# Mutating a minibinder against a Schleiferilactobacillus SCP domain-containing protein

The target is an SCP domain-containing protein from Schleiferilactobacillus.

Target sequence: MMKQIQKHPKITATFTVVGAISALAGGGNVWVTPPFAAQPVVAATVKQYTPNAANVNRLILTEINRLRAQNHLSALRLNNTITTGWSNSIVAKNARLPELQHDPNQPAALNRMGFLLTGENLAATPLDVTIIEGGRHKPAVTNDVDLALETVAQYYDDYGVPDYGHRKNLLNPYFTDVGIAFALAKQADGTYMAYNALDFGGNVSQSRYNTAAAYFNYSQQNGLSSRYPSVYQPSSPSTLAAAAIKTSTPKRIATVHYRGGVGLFTGYGPTARFTRRMLPNGSRWLVDRVAKDNVGRTWYEVGRNQWIDAKYVTSNF

Starting minibinder sequence: MKKVKELIRIEKGWTYFDDDKEESPPYFYYVVTEDGEIVRLAVLEPLSDEEALKKAEEELKKF

Predicted complex (target, then binder):
């Protein structure tokens, strides 16, 4: 008998579809591409915004982590293993489906990545289309910042979803990691839909899993706390764009990997001057600049005009 | 004042329970205006085509 990995609560697998499920053609005057050419009226009015997927995903994470900070929660870490191992596949699948669907294998996939607690949010957003939702007028999504804000708004507001499961996932204190993925699909009426997948992982021990699962189930069953705003209060577009730029610069880290350590030099290349300081094996240093000298050696700047030979280090870049 | 010309697409929400799915809000109605703008209306109850056109026009007048 396989070792029982404690199954995630059914509630984590009951995410409601957010955004859109494509209706089959059949209601009233549905525009389709006619067999004889003419679609000039619809084509003349549709502006073509083309999202930058990496930028949109970065902006979404920035806004989610702003909301988490406001609620005294730790930031979610972007997790490339979740993204490449699951989020990319589920979002691509959904972009080809007539309606959003979770895949029941998601918990097991993330469990194999080391996450006992799991969740998933899926959304589809029309581009270049004015949105009216619950009496609120939302301007058409025509840029990456507005796509990120609308994606988070759909999850947070959770319009038509009485248990607020998508908002609860954004604000779950037991999630630590997230995969984020994007896909784009053209509809029969010529509009584009942008698809988002968020796949949450909680790196909890088995002893904490039952508590985390009970918290999630309690939150689902009892709805939202009166302490959460009922309507999304977004960043301004300029504030989000600025915040995302600040968080987009990856830290470059060199780890000394030589038994004797590495010498610290003023300058680089054949004219570099040894400072008489050795950086110990295993020590870790932020890298400000990378230079190649005239004899082909690579040097990392680890302080103001203080350089190490990259031959004696490993790097995360 | 924006006049609504026709309904061009309907999308429905679905909730999944185990191997089943159930229709659930929100319901999405895409309309085109006489000046060619495409608008998505989201509501909590299904509408007939005529109700969706009327509701979309009423909401657009508020701007």
């Amino acid at each position: 008998m396989m070792k029982q990995i404690q199954k995630h609560p059914k509630i984590t697998a009951t995410f409601t579809v957010v955004g859109a499920i494509s209706a089959l053609a059949g209601g009233g005057n549905v525009w389709v591409t006619p067999p004889f050419a003419a679609q000039p009226v619809v084509a003349a009015t549709v502006k073509q915004y083309t999202p930058n997927a990496a930028n949109v995903n970065r902006l979404i994470l920035t806004e989610i982590n702003r909301l988490r900070a406001q609620n005294h929660l730790s930031a979610l870490r972007l997790n490339n293993t979740i993204t490449t191992g699951w989020s990319n596949s589920i979002v691509a699948k959904n972009a080809r489906l007539p309606e959003l669907q979770h895949d029941p294998n998601q918990p097991a996939a993330l469990n194999r990545m080391g996450f006992l607690l799991t969740g998933e949010n899926l959304a589809a957003t029309p581009l270049d289309v004015t949105i009216i939702e619950g009496g609120r007028h939302k301007p058409a999504v025509t840029n990456d910042v507005d796509l990120a804000l609308e994606t988070v708004a759909q999850y947070y507001d959770d319009y038509g979803v009485p248990d607020y499961g998508h908002r609860k996932n954004l604000l779950n204190p037991y999630f630590t990691d997230v995969g984020i993925a994007f896909a784009l699909a053209k509809q029969a009426d010529g509009t584009y839909m942008a698809y988002n997948a968020l796949d949450f992982g909680g790196n909890v021990s088995q002893s904490r899993y039952n508590t985390a699962a009970a918290y999630f189930n309690y939150s689902q069953q009892n709805g939202l706390s009166s302490r959460y705003p009922s309507v999304y209060q977004p960043s301004s577009p300029s504030t989000l764009a600025a915040a995302a730029i600040k968080t987009s610069t990856p830290k470059r880290i060199a780890t000394v990997h030589y038994r004797g350590g590495v010498g610290l030099f003023t300058g680089y290349g054949p004219t570099a001057r040894f400072t008489r300081r050795m950086l110990p094996n295993g020590s870790r240093w932020l890298v400000d600049r990378v230079a190649k000298d005239n004899v082909g050696r690579t040097w990392y700047e680890v302080g103001r005009n203080q350089w190490i030979d990259a031959k004696y280090v490993t790097s995360n870049f | 004042m924006k006049k609504v010309k026709e309904l061009i697409r309907i999308e429905k929400g679905w909730t999944y329970f185990d191997d089943d799915k159930e229709e659930s809000p929100p319901y999405f109605y895409y309309v085109v205006t006489e000046d060619g703008e495409i608008v998505r209306l989201a509501v909590l109850e299904p509408l007939s085509d005529e109700e969706a056109l009327k509701k979309a026009e009423e909401e657009l007048k508020k701007f």

All structures and effects on binding described here are computed predictions, not measurements.

Step 1. The starting design, our first reference, receives two mutations: isoleucine 8 to leucine and phenylalanine 63 to tyrosine. Ile8, in the first strand, rests against target Asp189, and the terminal Phe63 against target His137. Relative to the reference, the pair makes a far poorer predicted binder. The variant cannot be placed reliably on the target, so contacts cannot explain why such conservative changes cost so much.

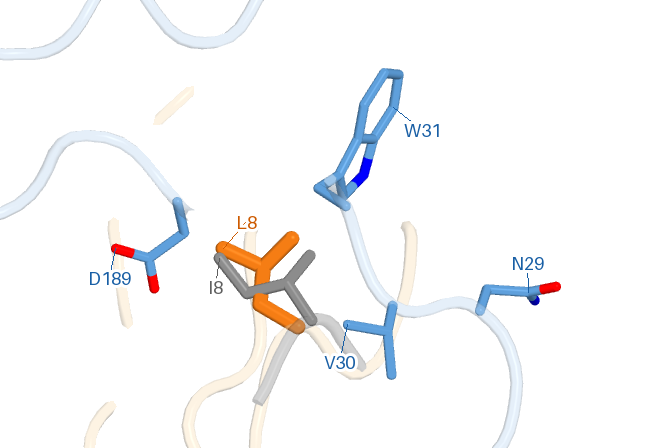
Isoleucine 8 to leucine, overlaid on the reference pose, with the old side chain gray, the new one orange and target residues including Trp31 and Asp189 blue. Only one of the repeated predictions is pictured each time, with dashes for its possible hydrogen bonds; the text follows the consensus of the predictions, so the two can differ.

Step 2. Next come leucine 7 to phenylalanine and arginine 40 to alanine. Binder Leu7, in the first strand, has no consistent target contact. Arg40, in the fifth strand, touches target Pro126 and forms backbone hydrogen bonds with target Thr130 and Ile132. Introduced together, the mutations severely compromise predicted affinity. No dependable pose emerges. Alanine may remove useful packing, but the larger residue at position 7 could also be responsible.

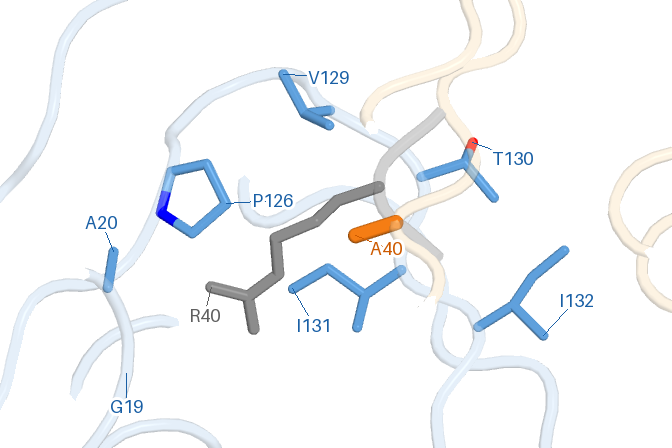
Arginine 40 to alanine, overlaid on the reference pose near target Pro126, Thr130 and Ile132.

Step 3. Mutating arginine 40 to methionine replaces the charged side chain beside target Pro126 with a flexible, nonpolar one. Against the reference, predicted binding is about a tie, and the mutation is not kept. In a shifted pose, Met40 retains the backbone bonds and meets target Val18 and Ile131. Binder Phe28 reaches target Val17, and binder Ala42 adds a backbone bond to target Gly134. The positive charge at position 40 therefore seems dispensable.

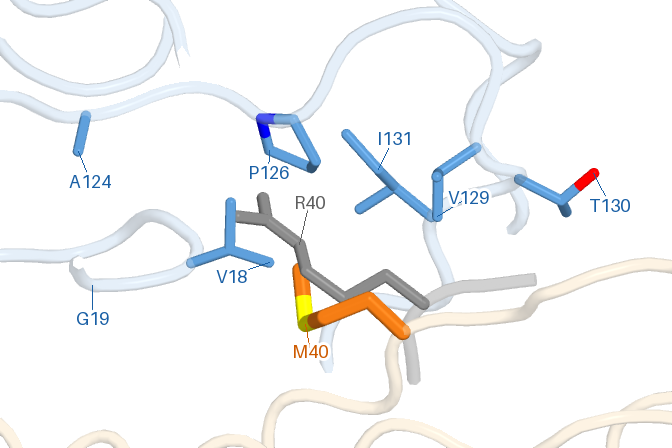
Arginine 40 to methionine, with target Val18, Pro126 and Ile131.

Step 4. This step combines glutamate 11 to proline with tyrosine 16 to tryptophan. Glu11, in the binder's first strand, only grazes target Ala20 and Met193. Tyr16, in the second, hydrogen-bonds to target Glu99 and the Leu100 backbone and lies against Gln101. The variant is a much weaker predicted hit than the reference. Its placement is uncertain. Proline, which lacks a backbone hydrogen-bond donor, may disrupt the strand, or tryptophan may not fit where tyrosine does.

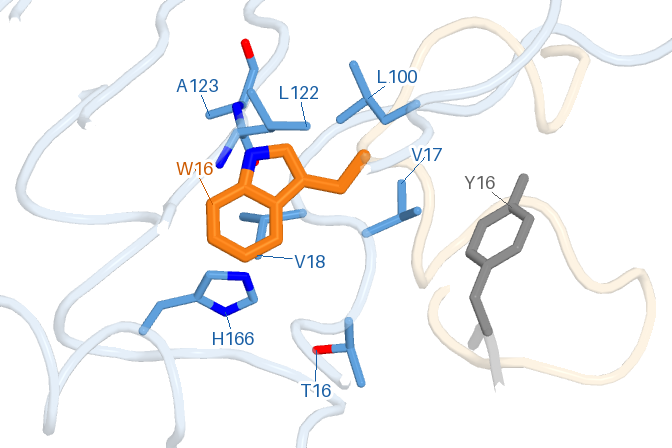
Tyrosine 16 to tryptophan, overlaid on the reference pose near target Val17, Leu100 and His166.

Step 5. The mutation is tryptophan 14 to glutamine, in a binder loop where the ring leans on target Glu99. With it, the binder is predicted to bind about as tightly, and the reference stays. The pose shifts, Gln14 touches target Thr16, and binder Lys21 loses its salt bridge to target Glu99. Apparently neither the ring nor that bridge is essential.

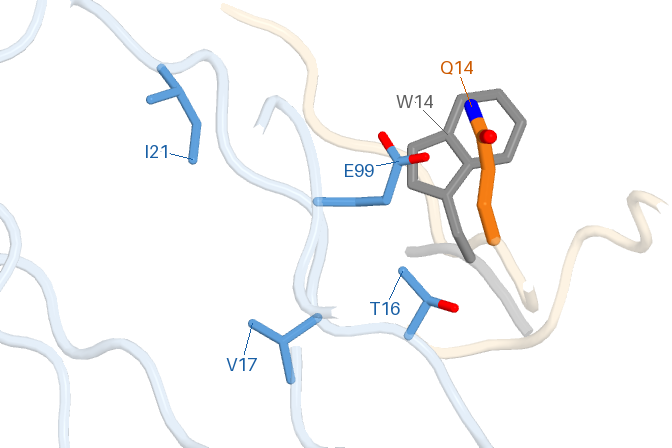
Tryptophan 14 to glutamine, with target Thr16 and Glu99.

Step 6. The change is lysine 5 to methionine, at a first-strand position that just brushes target Val41. The binder's modelled hold is neither clearly tighter nor looser, so lysine stays. Met5 finds no lasting partner, and in the adjusted pose binder Tyr16 leaves target Gln101. Position 5 probably contributes little to the interface.

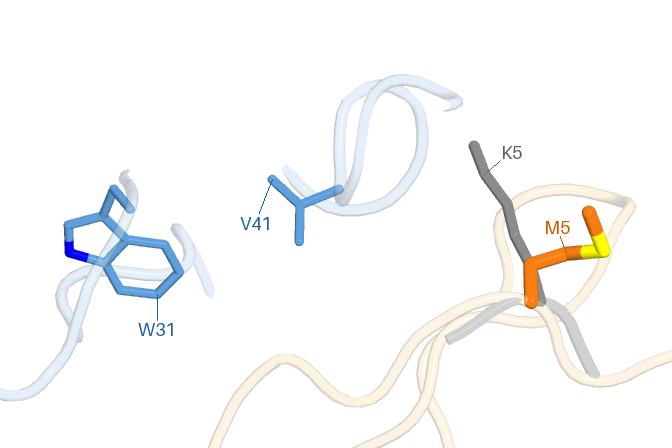
Lysine 5 to methionine, with target Trp31 and Val41.

Step 7. Two mutations enter the fifth strand: leucine 41 to lysine and valine 43 to isoleucine. Leu41 sits against target Ile132, while Val43 hardly reaches target Tyr159. Compared with the reference, they make a far poorer predicted binder. There is no reliable pose to inspect. A charge beside the hydrophobic target Ile132 is a plausible cause, although this step does not isolate it.

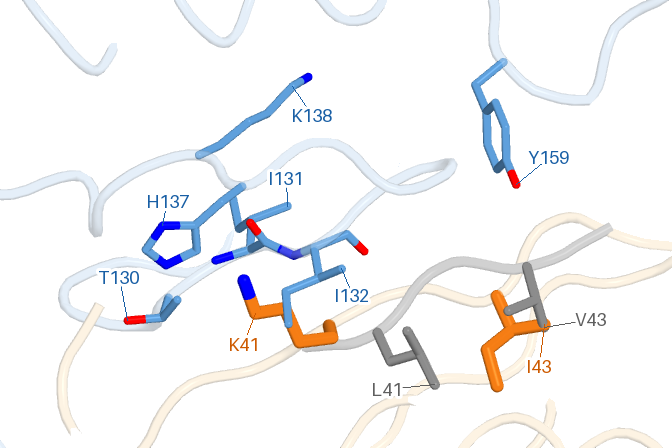
Leucine 41 to lysine and valine 43 to isoleucine, overlaid on the reference pose near target Ile132 and Tyr159.

Step 8. Glycine 36 to alanine adds a methyl group at a fifth-strand position with no stable target contact. Introduced into the binder, it gives a greatly reduced computed affinity. The binder adopts a different pose, in which Ala36 skims target Val129. Glycine allows backbone angles that other residues disfavor, so it may be needed to position this strand.

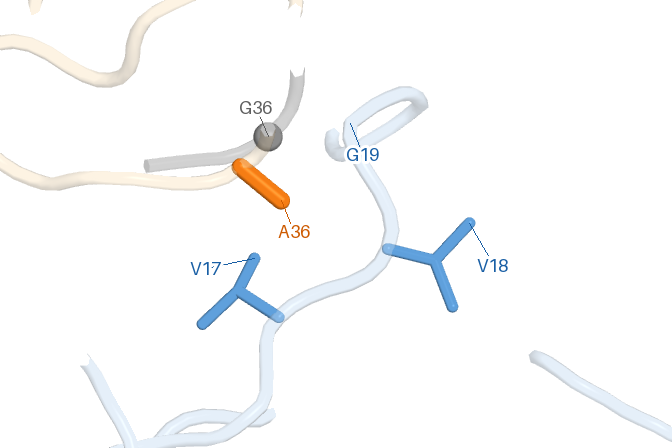
Glycine 36 to alanine, with the old binder overlaid on the new pose near target Val17, Val18 and Gly19.

Step 9. Alanine 42 to tyrosine enlarges a fifth-strand residue that bonds to the backbone of target Ile132 and nestles against target Glu133 and Tyr159. In predicted binding, the advantage goes to the reference by a wide margin. The variant has no trustworthy placement. A likely explanation is that the ring cannot fit while the two backbones stay paired.

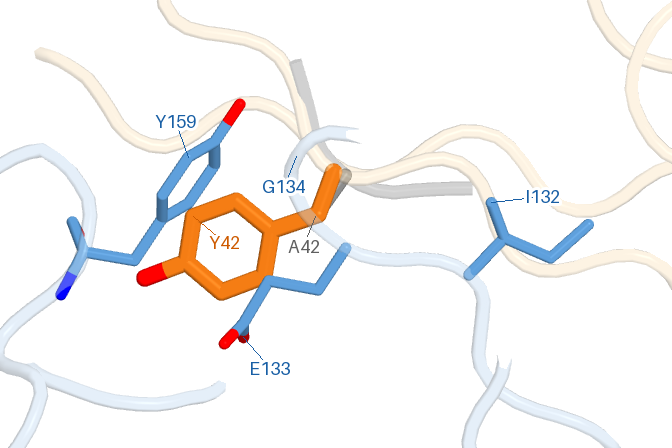
Alanine 42 to tyrosine, overlaid on the reference pose near target Ile132, Glu133 and Tyr159.

Step 10. Glutamate 23 to valine now accompanies arginine 40 to methionine. Glu23, in the binder's third strand, has no regular target contact, while Arg40 touches target Pro126 and pairs with target Thr130 and Ile132. This binder is a stronger predicted hit and becomes the reference, carrying both mutations forward. Met40 keeps those contacts and adds target Ile131. As the pose shifts, binder Ala42 gains a backbone bond to target Gly134, binder Tyr16 trades target Gln101 for Pro162, and binder Trp14 and Lys21 release target Glu99. Since Met40 alone ties in step 3, Val23 appears to matter, by itself or together with Met40. It makes no steady target contact, so it may act through valine's preference for strands.

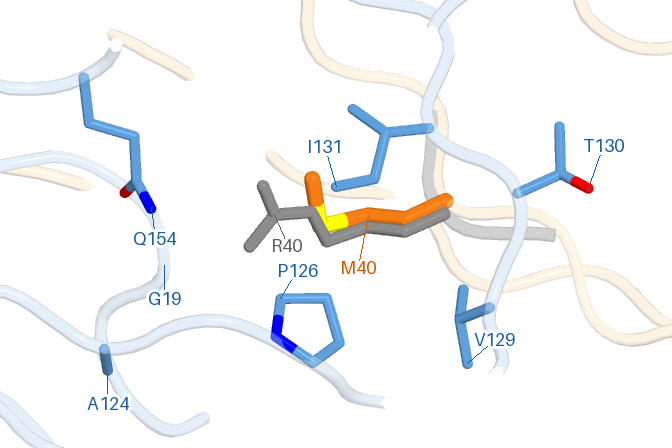
Arginine 40 to methionine, with target Pro126, Thr130 and Ile131.

Step 11. The first strand receives isoleucine 10 to alanine and glutamate 11 to leucine. Ile10 lightly touches target Leu24, as Glu11 does target Ser22 and Met193. With both mutations, the binder is predicted to bind less tightly than the reference. The pose moves, leaving Ala10 without a partner and Leu11 against target Ile21. That new hydrophobic contact may be outweighed by lost support for the strand, but the two effects cannot be separated.

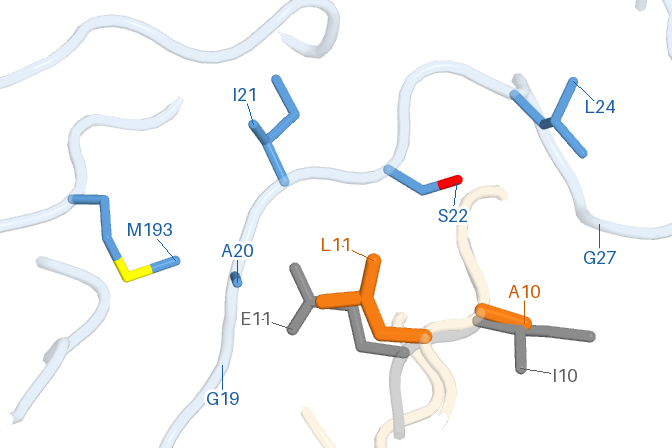
Isoleucine 10 to alanine and glutamate 11 to leucine, with target Ile21, Ser22, Leu24 and Met193.

Step 12. The change is methionine 40 to tyrosine, where the binder's paired strand lies against target Pro126 and Ile131. The expected hold on the target becomes much looser, so Met40 stays. No convincing pose is found. Because arginine and methionine are both accommodated, this site probably suits a long, flexible side chain better than a rigid ring.

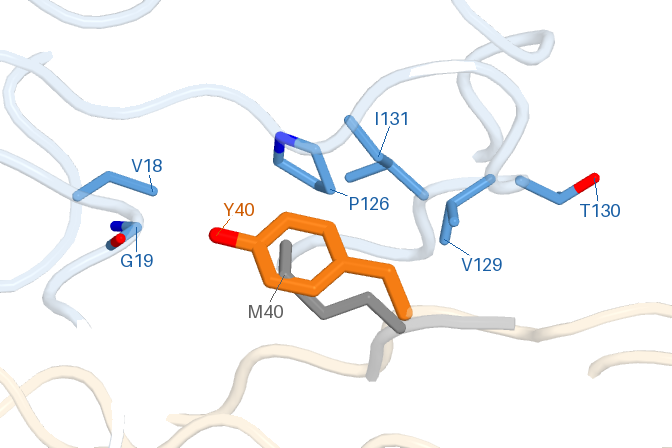
Methionine 40 to tyrosine, overlaid on the reference pose near target Pro126, Val129 and Ile131.

Step 13. Isoleucine 8 to histidine and phenylalanine 63 to asparagine alter the residues touching target Asp189 and His137, respectively. Relative to the reference, they make a much poorer predicted binder. The pose is again uncertain. Together with step 1, this suggests that at least one of these positions depends on side-chain shape, since both conservative and polar pairs fare badly.

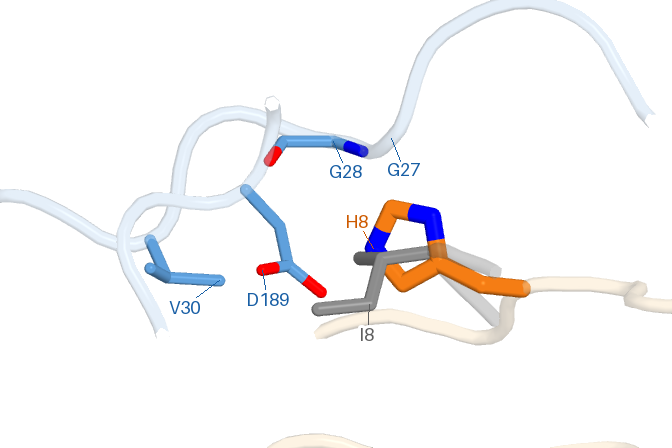
Isoleucine 8 to histidine, overlaid on the reference pose near target Val30 and Asp189.

Step 14. Phenylalanine 28 to lysine changes a fourth-strand residue with no persistent target contact in the reference. Introduced into the binder, it improves predicted affinity, and this variant becomes the reference. Lys28 has no steady partner either, but the pose shifts and binder Trp14 settles against target Leu100. The benefit is presumably indirect, perhaps because lysine suits a solvent-facing position better than a hydrophobic ring does.

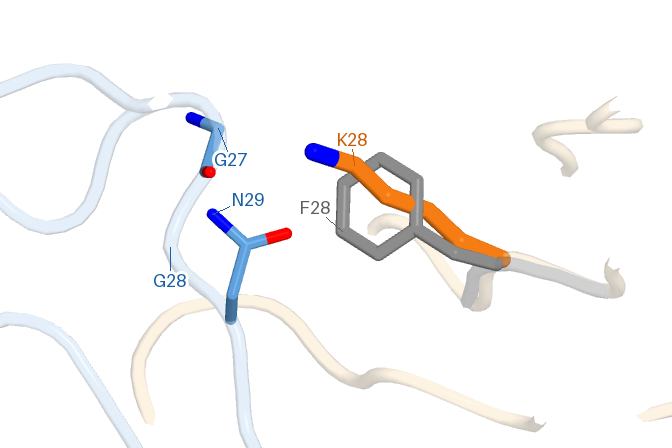
Phenylalanine 28 to lysine, with the old binder overlaid on the new pose near target Gly27, Gly28 and Asn29.

Step 15. This step pairs leucine 41 to methionine, in the fifth strand, with glutamate 59 to alanine, in the helix. Both original residues press on target Ile132, and Glu59 also hydrogen-bonds to target His137. The comparison of predicted binding strongly favors the reference. In a shifted pose, both new residues still touch target Ile132, but the bonds to His137 are gone. Their loss may explain the decline, though methionine could also fit less well than leucine.

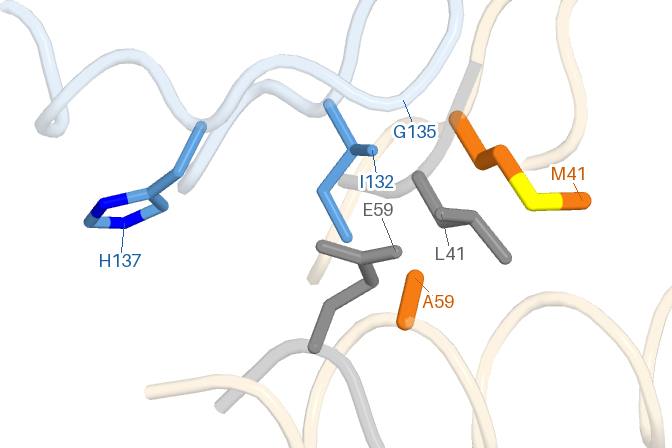
Leucine 41 to methionine and glutamate 59 to alanine, with target Ile132 and His137.

Step 16. The mutations are proline 25 to isoleucine and alanine 42 to histidine. Pro25, in a binder loop, rests on target Gly160. Ala42 touches target Glu133 and bonds to the backbone of target Ile132 and Gly134. The variant is a far weaker predicted hit than the reference. As the pose shifts, His42 gains a hydrogen bond to target Glu133 and contact with Tyr159 but loses the Gly134 bond. Ile25 scarcely reaches target Gly160, binder Pro26 leaves target Tyr159, and binder Trp14 meets target Ile21. The new contacts seem unable to offset shorter strand pairing, a loosened loop, or both.

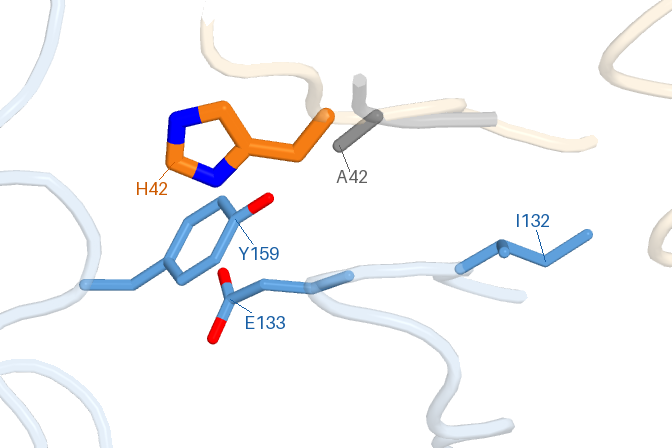
Alanine 42 to histidine, with target Ile132, Glu133 and Tyr159.

The best design is the reference from step 14, which carries glutamate 23 to valine, phenylalanine 28 to lysine and arginine 40 to methionine. It is predicted to bind far better than the starting design, and its interface is modelled with confidence.

Final sequence: MKKVKELIRIEKGWTYFDDDKEVSPPYKYYVVTEDGEIVMLAVLEPLSDEEALKKAEEELKKF

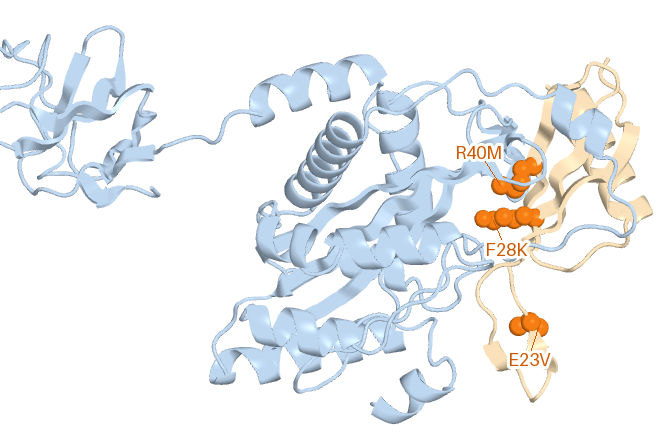
The whole final complex, with the target pale blue, the binder pale orange and the mutated side chains Val23, Lys28 and Met40 as orange spheres.

The predictions favor a binder whose fifth strand pairs with the target backbone at Thr130, Ile132 and Gly134, through binder Ile38, Met40 and Ala42. Along this strand they prefer glycine at 36, a long, flexible side chain at 40 and a small one at 42. Binder Val39, Leu41 and Leu60 give target Ile132 hydrophobic cover, while binder Glu59 and Phe63 offer target His137 hydrogen bonds and an aromatic ring.

Around that center, binder Ile8 and Arg9 engage target Asp189 through packing and a salt bridge, and binder Ile10 pairs with the backbone of target Val32. Binder Pro25, Pro26 and Tyr16 lie against target Gly160, Tyr159 and Pro162, respectively. These residues are either untested or mutated only in pairs, so their individual importance is uncertain. Away from direct contact, the predictions favor valine at 23, alongside Met40, and lysine at 28.

They disfavor bulky rings at 40 and 42 and even a methyl group at 36. With less certainty, they also argue against a charge at 41, proline at 11, removing the hydrogen bonds of Glu59, and replacing Ile8 and Phe63 together.